User: I have a nanobody designed against a YbjN domain-containing protein from Pseudanabaena sp. SR411.

Target: MIRFFEEDGWYHKPFKNIHAIRLPFKGATADWACIAQVQEENRLFVFYSVCPVKTTPENRLAVSEFIMLANYGMLIGNFEMDMSDGEIRFKTSVGLGQLDWSDELAKVAVYTNVFSMNQYLSGLLKVMGGDILPRNAVDIAEIGNDESDS

Starting nanobody: QVQLVESGGGLVQAGGSLRLSCAVSGRTPNIFGFGWFRQAPGKEREFVAGILLIGGKTYVADSAKGRFTISRDNAKNSVYLQMDSLKPEDTALYYCAAGLVIDEETLRRPESYSYWGQGTQVTVSS

Backbone model:
Amino acid sequence: MIRFFEEDGWYHKPFKNIHAIRLPFKGATADWACIAQVQEENRLFVFYSVCPVKTTPENRLAVSEFIMLANYGMLIGNFEMDMSDGEIRFKTSVGLGQLDWSDELAKVAVYTNVFSMNQYLSGLLKVMGGDILPRNAVDIAEIGNDESDS
Amino acid sequence: QVQLVESGGGLVQAGGSLRLSCAVSGRTPNIFGFGWFRQAPGKEREFVAGILLIGGKTYVADSAKGRFTISRDNAKNSVYLQMDSLKPEDTALYYCAAGLVIDEETLRRPESYSYWGQGTQVTVSS
Repeated sequence: MIRFFEEDGWYHKPFKNIHAIRLPFKGATADWACIAQVQEENRLFVFYSVCPVKTTPENRLAVSEFIMLANYGMLIGNFEMDMSDGEIRFKTSVGLGQLDWSDELAKVAVYTNVFSMNQYLSGLLKVMGGDILPRNAVDIAEIGNDESDS
Repeated sequence: QVQLVESGGGLVQAGGSLRLSCAVSGRTPNIFGFGWFRQAPGKEREFVAGILLIGGKTYVADSAKGRFTISRDNAKNSVYLQMDSLKPEDTALYYCAAGLVIDEETLRRPESYSYWGQGTQVTVSS
């Protein structure tokens, strides 16, 4: 687990039995920060993609609708919003239980996360800007997921 | 959720061609690739061809290399398998699948796919 991130030049800092590292990701629409967390006593791995723009009170309801529409049907991960400051994250998490750690588990959780954020980020930002209705933004994000759509 | 419906199967003579179609409908959250798999009687389901949506890369099983091509038509929301130079050993039930595939390794594994079509039969006669 930690070796996987260290081999890519990542760092982490401990916090009350939590090992967390911050890393950048370059997306198609925008760049964003990611957070990888290991909670060894709870045997959890959690990965976050942090939206580069926070909601405002004025757009928070529309963004909440977008999030609920996008989340429904996801097999792994979900968007969440901190209602106190408007921060949006995409979260994937793995409960290890009695399973041994594997780089495969991390790879799936990490890449599913960043691919999902990449899929929806353009629509999310347009909803924030008031440019598109939430339902239409989800439809476009899922249709536009195909990079060969000519 | 996502629904996948295959068509285009049938009976064809050895050396012939078929084009399989997979119509994709519904929402596609967490869908990052499509694959074609086949299953002959008494055998396990095996990878035939796949496409990663991020980057657009395609992969074909060694047994079908140079003969089969996978493609996607976004406007028709469909995935295709063009099968040329067909052989009797290509006889199988062909399935379209969609799922959380992130690289070539996961694209080739049936366990990476959460949505499957009903299958379309391809029979190649000598």

How does it sit?

Expert: All structures and outcomes here come from computational prediction, so real binding may differ. Numbering runs sequentially along each chain, without an antibody scheme.

In CDR1, Arg27 hydrogen-bonds to the target backbone at Leu69, Ala70 and Tyr72 and forms a salt bridge with Glu142. Asn30 bonds to the target's Ser116 and the backbone of Leu75 and Ile76. Phe32, CDR2's Ile54 and CDR3's Ile102 gather around Phe115 on a target helix, while Leu100 lies against the target's Leu75 and Ile76. The nanobody's Asp103, Arg109 and Arg72 pair with the target's Lys107, Glu104 and Asp146, respectively.

This design is our initial reference. Each step applies swaps to the reference, which is replaced whenever a variant does better.

User: What happens with F32I and L53M?

Expert: The pair is predicted to bind more weakly, with no reliable pose. Phe32 covers the target's Thr112, Phe115 and Ser116, whereas Leu53 only grazes the target. Losing the aromatic ring is a plausible cause, though the swaps are not separated.

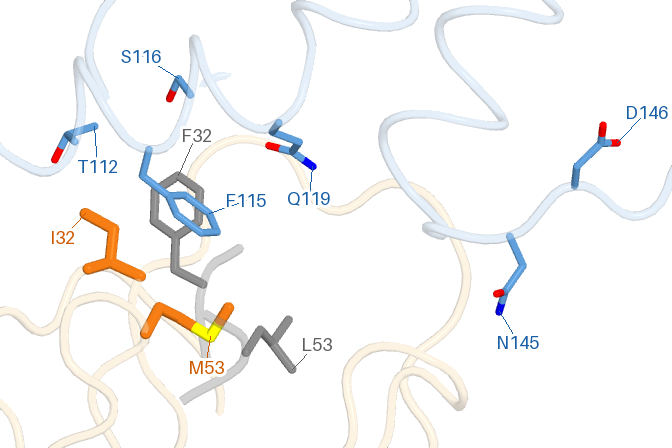
F32I and L53M near Phe115 and Asp146, with old side chains gray, new ones orange and target residues blue. Here and below, any dashes link polar atoms that lie close in one sampled model; the discussion ignores those that don't recur across predictions.

User: And P29R with L53I?

Expert: Predicted binding is weaker, and the placement is again uncertain. In the reference, Pro29 rests on the target's Gly73 and Met74. Arginine may sacrifice useful loop rigidity, but L53I could also contribute.

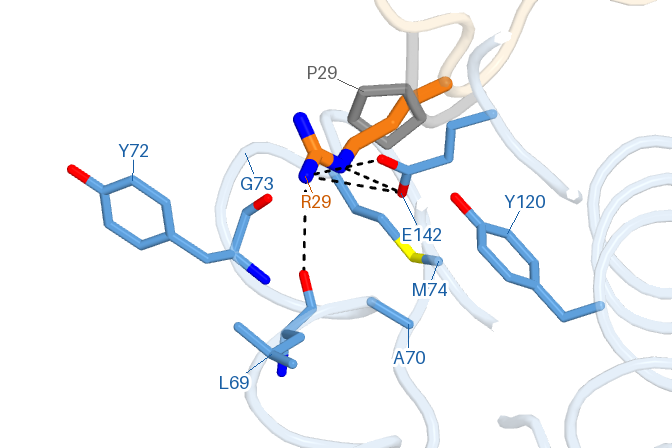
P29R beside the target's Gly73 and Met74.

User: What about R27K?

Expert: It is predicted to bind much more weakly, and no dependable pose emerges. Lysine keeps the charge but lacks arginine's broad guanidinium group, which probably lets Arg27 bond to the target backbone while pairing with Glu142.

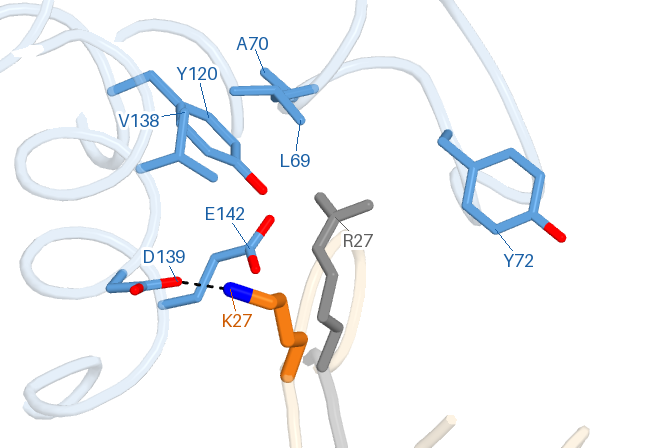
R27K near the target's Leu69, Ala70, Tyr72 and Glu142.

User: How do I54N and S114Q fare?

Expert: Together they are predicted to bind more tightly and become the reference. Asn54 lies against the target's Phe115, as isoleucine did. In CDR3, Gln114 settles against the target's Leu75, which the shorter serine hardly reached. That added reach may help, although neither swap is tested alone.

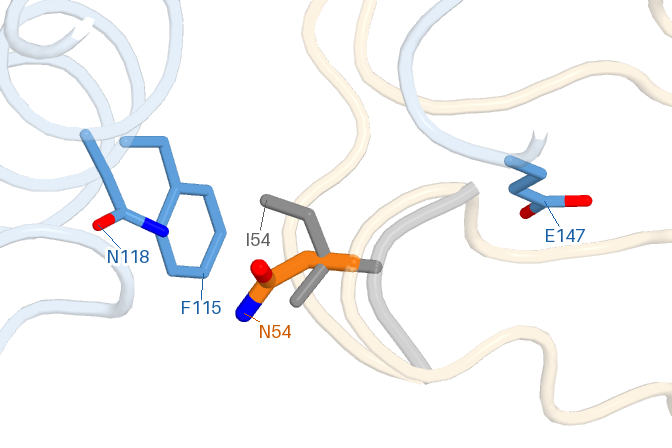
I54N beside the target's Phe115 and Asn118.

User: What do N54F and T106R do?

Expert: The prediction is tighter binding, so both carry forward. Phe54 keeps the contact with the target's Phe115 and extends to Asn118, as suits a broad ring on a partly aromatic surface. Thr106 had no stable partner, but Arg106 forms a salt bridge with the target's Glu104, despite the like charge of Lys107 nearby. Meanwhile the nanobody's Arg109 loses Glu104, and Leu100 loses Leu75. The credit belongs to the pair.

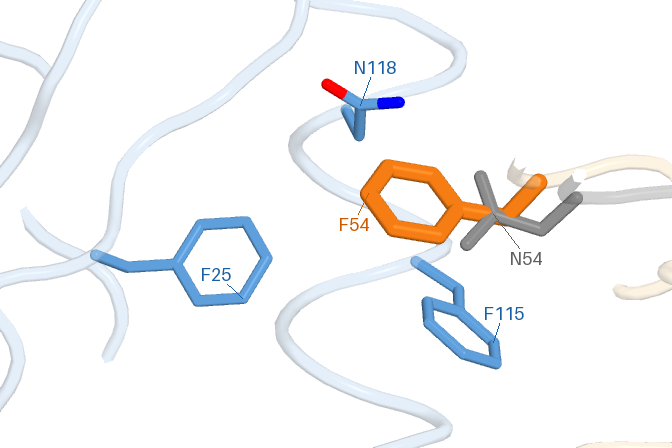
N54F near the target's Phe25, Phe115 and Asn118.

User: And N30Q?

Expert: This variant is predicted to bind more tightly and takes over as the reference. Gln30 retains asparagine's contacts with the target's Met74, Leu75, Ile76 and Ser116, and its backbone gains a hydrogen bond to Gln119. The nanobody's Leu100 regains Leu75, while Pro29 leaves Met74. The longer amide may let the loop settle better while satisfying the same partners.

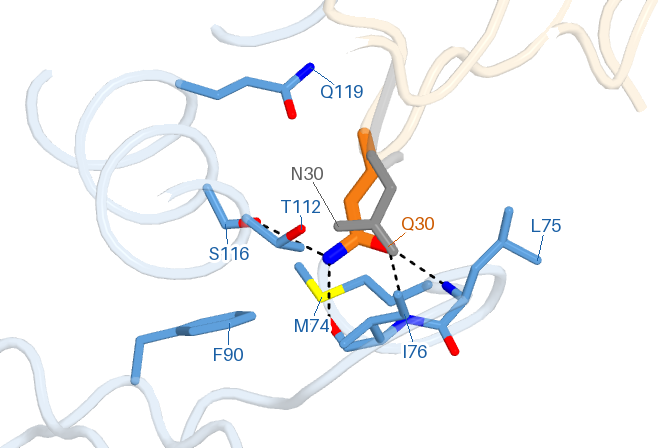
N30Q among the target's Met74, Leu75, Ile76, Ser116 and Gln119.

User: What comes of L100I with I102E?

Expert: Weaker binding is predicted. Ile100 keeps leucine's partners. Glu102 still meets the target's Tyr111 and Phe115 and adds hydrogen bonds to Thr112, but loses Lys107 and Val108. Those bonds may not repay the cost of placing a charge on a largely nonpolar patch.

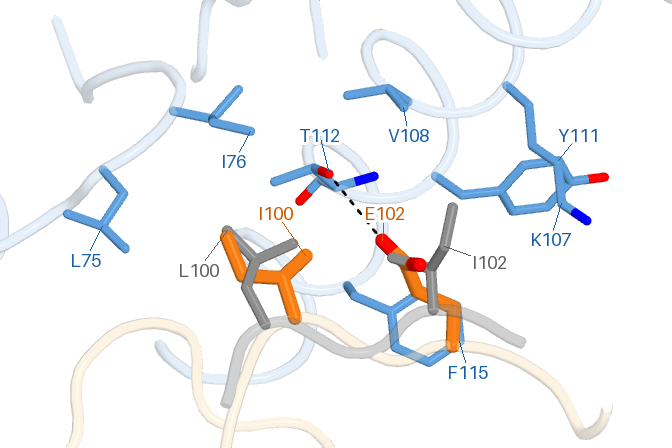
L100I and I102E near the target's Leu75, Val108, Tyr111 and Thr112.

User: How about Q30N and F54M?

Expert: They are predicted to bind more weakly. Asn30 gives up the backbone bond to the target's Gln119, though Pro29 recovers Met74. Met54 keeps the target's Phe115 and Asn118 but misses Phe25, which Phe54 touches in the current reference. Undoing N30Q probably accounts for some of the decline.

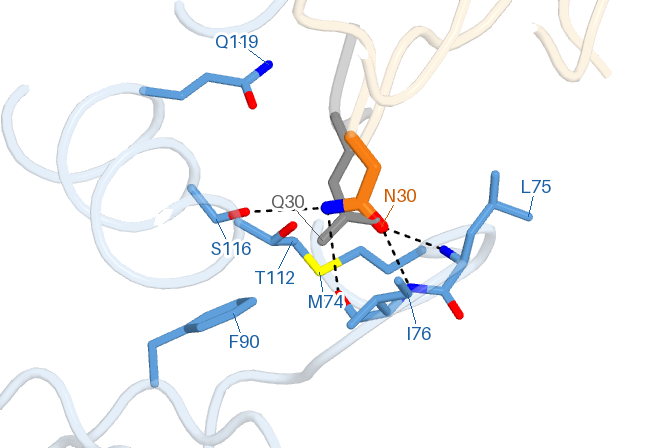
Q30N near the target's Leu75, Ile76, Ser116 and Gln119.

User: What does R27F do?

Expert: Predicted binding falls sharply. Phe27 lies against the target's Asp139 and Glu142, but the salt bridge and the bonds to the backbone of Leu69, Ala70 and Tyr72 disappear. A ring without charge or hydrogen-bond donors seems poorly matched to this oxygen-rich site.

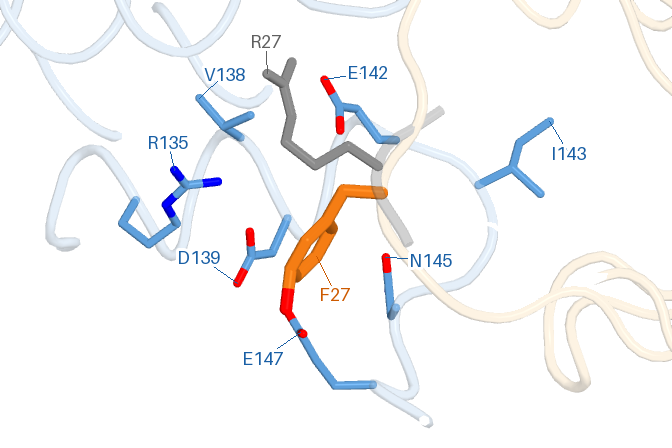
R27F beside the target's Asp139 and Glu142.

User: And L53Y with I102V?

Expert: The combination is predicted to bind more weakly. Position 53 stays marginal, brushing the target's Ala141 instead of Ile143. Val102 retains the target's Tyr111 and Phe115 but loses Lys107 and Val108, suggesting it is too short to span the patch. Phe32 gains contact with the target's Gln119, apparently without compensating.

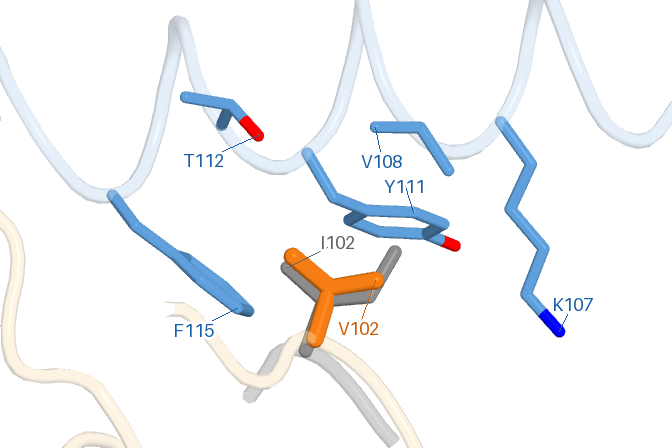
I102V near the target's Lys107, Val108, Tyr111 and Phe115.

User: What about P29I and L100F?

Expert: Much weaker binding is predicted, with no trustworthy pose. In the reference, Pro29 touches the target's Gly73, and Leu100 fits against Leu75, Ile76 and Thr112. A looser CDR1 or crowding by the ring could be responsible.

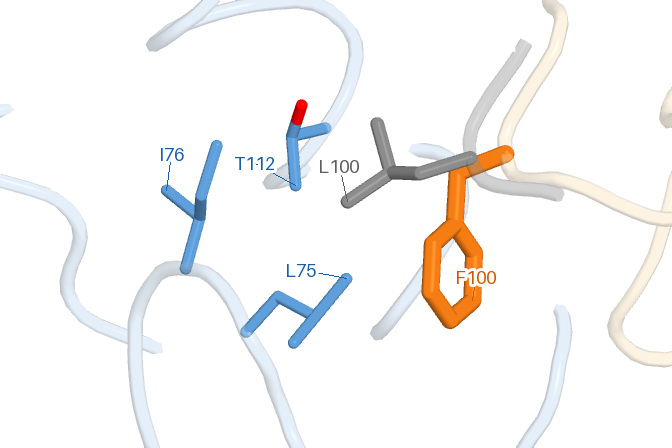
L100F near the target's Leu75, Ile76 and Thr112, with the variant laid onto the reference pose.

User: And L100F with R106K?

Expert: This pair is also predicted to bind far more weakly. Phe100 keeps leucine's partners, and Lys106 keeps the salt bridge to the target's Glu104 while avoiding Lys107. The contacts do not explain the drop, though L100F now features in two large losses.

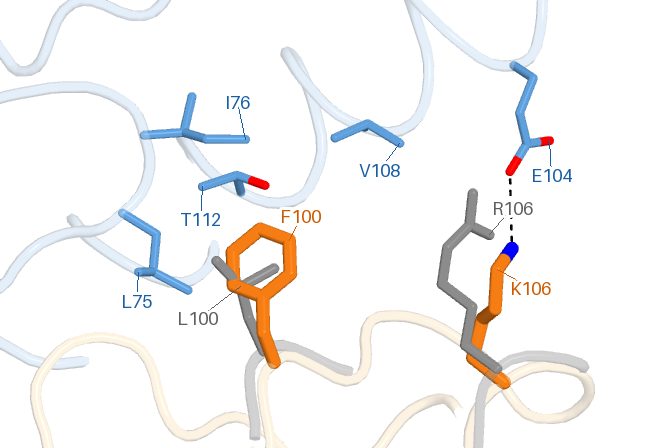
L100F and R106K near the target's Leu75, Ile76 and Glu104.

User: How does F54M do with R106K?

Expert: Binding is predicted to weaken. Met54 again misses the target's Phe25, while Lys106 holds Glu104 and the backbone of Ile31 gains a bond to the target's Asn145. Lost aromatic contact may matter. The milder decline here also suggests that L100F drove much of the previous step's loss.

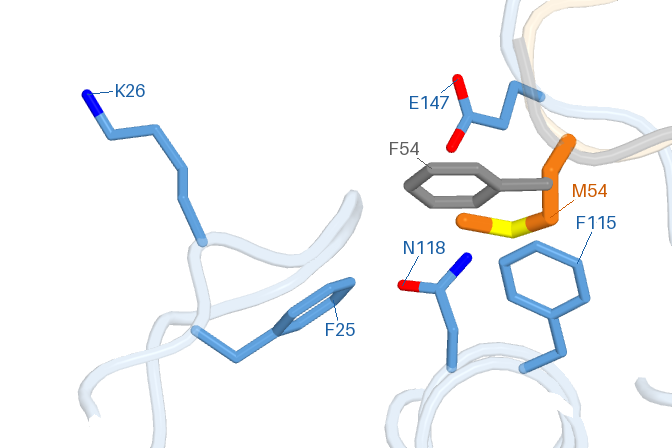
F54M near the target's Phe25, Phe115 and Asn118.

User: What happens with F34L and I102T?

Expert: They are predicted to bind more weakly. In CDR1, Leu34 touches the target's Ile143 just as Phe34 does. Thr102 loses the target's Lys107 and Val108, as valine did, which again hints that a short side chain leaves this patch underfilled.

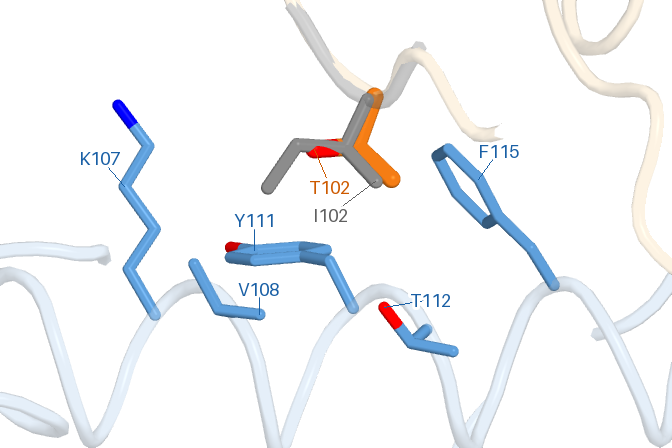
I102T near the target's Lys107, Val108, Tyr111 and Phe115.

User: And F32Y with I102F?

Expert: The prediction is for much weaker binding. Tyr32 adds hydrogen bonds to the target's Thr112 and Ser116, Phe102 keeps isoleucine's partners, and Leu100 loses Thr112. Enlarging both side chains may crowd this helix face, but the contacts alone do not account for so large a loss.

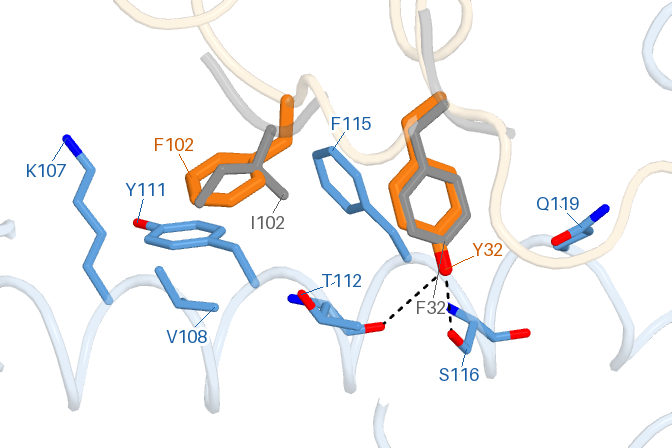
F32Y and I102F near the target's Tyr111, Thr112, Phe115 and Ser116.

User: What about R27N?

Expert: It is predicted to bind more weakly. Asn27 only skims the target's Asp139 and Glu142, losing arginine's salt bridge and backbone bonds, and Thr28 loses its bond to Glu142. New contacts from Pro29 to Glu142 and from framework Asn77 to the target's Ile143 may cushion the loss. Asparagine seems to lack the necessary reach and charge.

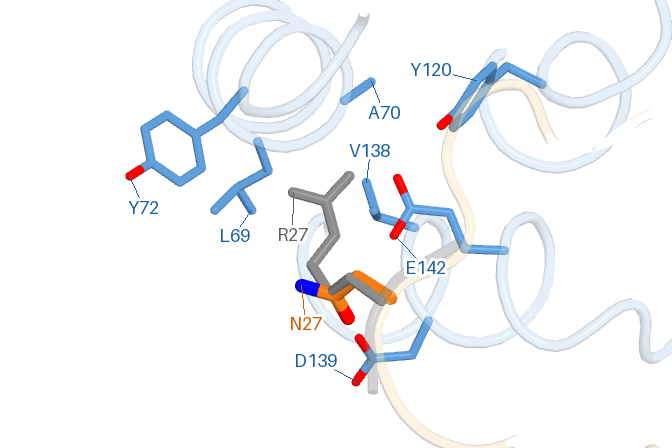
R27N near the target's Tyr72, Asp139 and Glu142.

User: How does T28S fare?

Expert: Predicted binding is weaker. Ser28 keeps its backbone bonds to the target's Gln119 and Glu142, but its side chain now bonds to the backbone of Glu142 instead of Ile143. It also stops resting on Ile143, which Asn77 now touches, and Leu100 loses the target's Thr112. Threonine's methyl probably supplies packing and orients the hydroxyl.

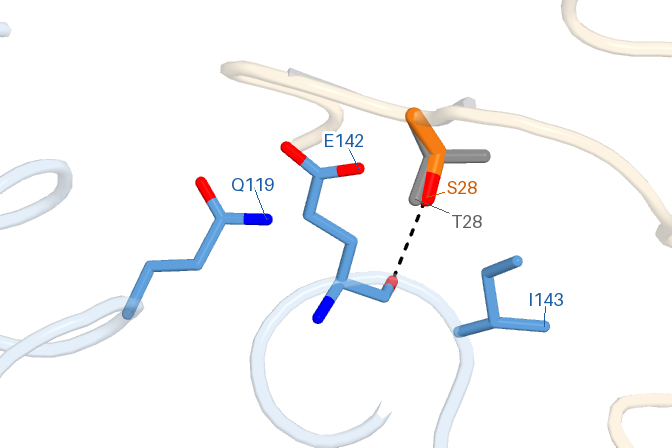
T28S beside the target's Gln119, Glu142 and Ile143.

User: And T28F with I102S?

Expert: These are predicted to bind much more weakly, and the pose is unresolved. Phenylalanine cannot make Thr28's side-chain bond to the target's Ile143, and serine removes most of Ile102's nonpolar bulk. Either could contribute.

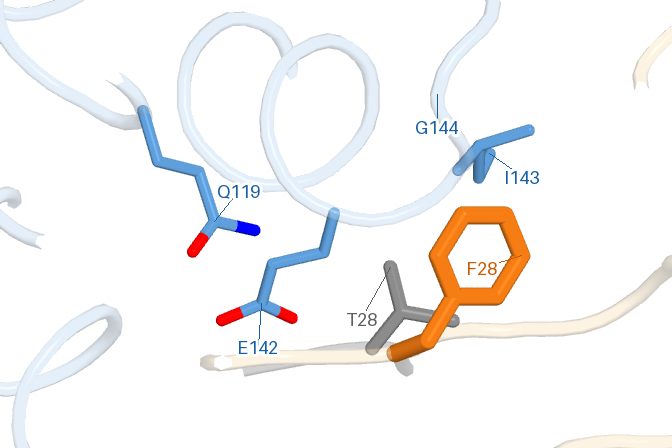
T28F near the target's Gln119, Glu142, Ile143 and Gly144.

User: Which design comes out best?

Expert: The reference established by N30Q, which also carries I54F, T106R and S114Q. It is predicted to bind much more tightly than the start, with moderate confidence in the modelled interface.

Final nanobody: QVQLVESGGGLVQAGGSLRLSCAVSGRTPQIFGFGWFRQAPGKEREFVAGILLFGGKTYVADSAKGRFTISRDNAKNSVYLQMDSLKPEDTALYYCAAGLVIDEERLRRPESYQYWGQGTQVTVSS

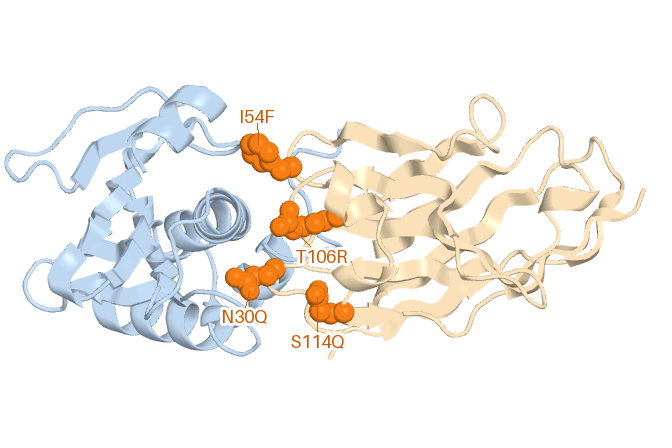
The final complex, with the target pale blue, the nanobody pale orange and side chains differing from the start as orange spheres.

User: So what does this target want from a binder?

Expert: The predictions favor a precise polar fit in CDR1, where single swaps give the clearest evidence. Position 27 wants arginine for the target's Glu142 and the backbone of Leu69, Ala70 and Tyr72. Lysine, phenylalanine and asparagine all fall short. Threonine beats serine at 28, against the target's Ile143, and glutamine beats asparagine at 30, between the target's Leu75 loop and Ser116.

Paired swaps give less certain support for well-sized nonpolar residues: Phe32 and Phe54 around the target's Phe115, Leu100 against Leu75 and Ile76, and Ile102 spanning Lys107 to Phe115. They also favor keeping Pro29, with Gln114 reaching the target's Leu75 and Arg106 facing Glu104. The salt bridges from the nanobody's Asp103 and Arg72 persist but are untested.

The predictions argue against replacing Arg27, adding bulk at 32, 100 or 102, and putting a short or charged side chain at 102. Extra hydrogen bonds alone do not ensure tighter predicted binding.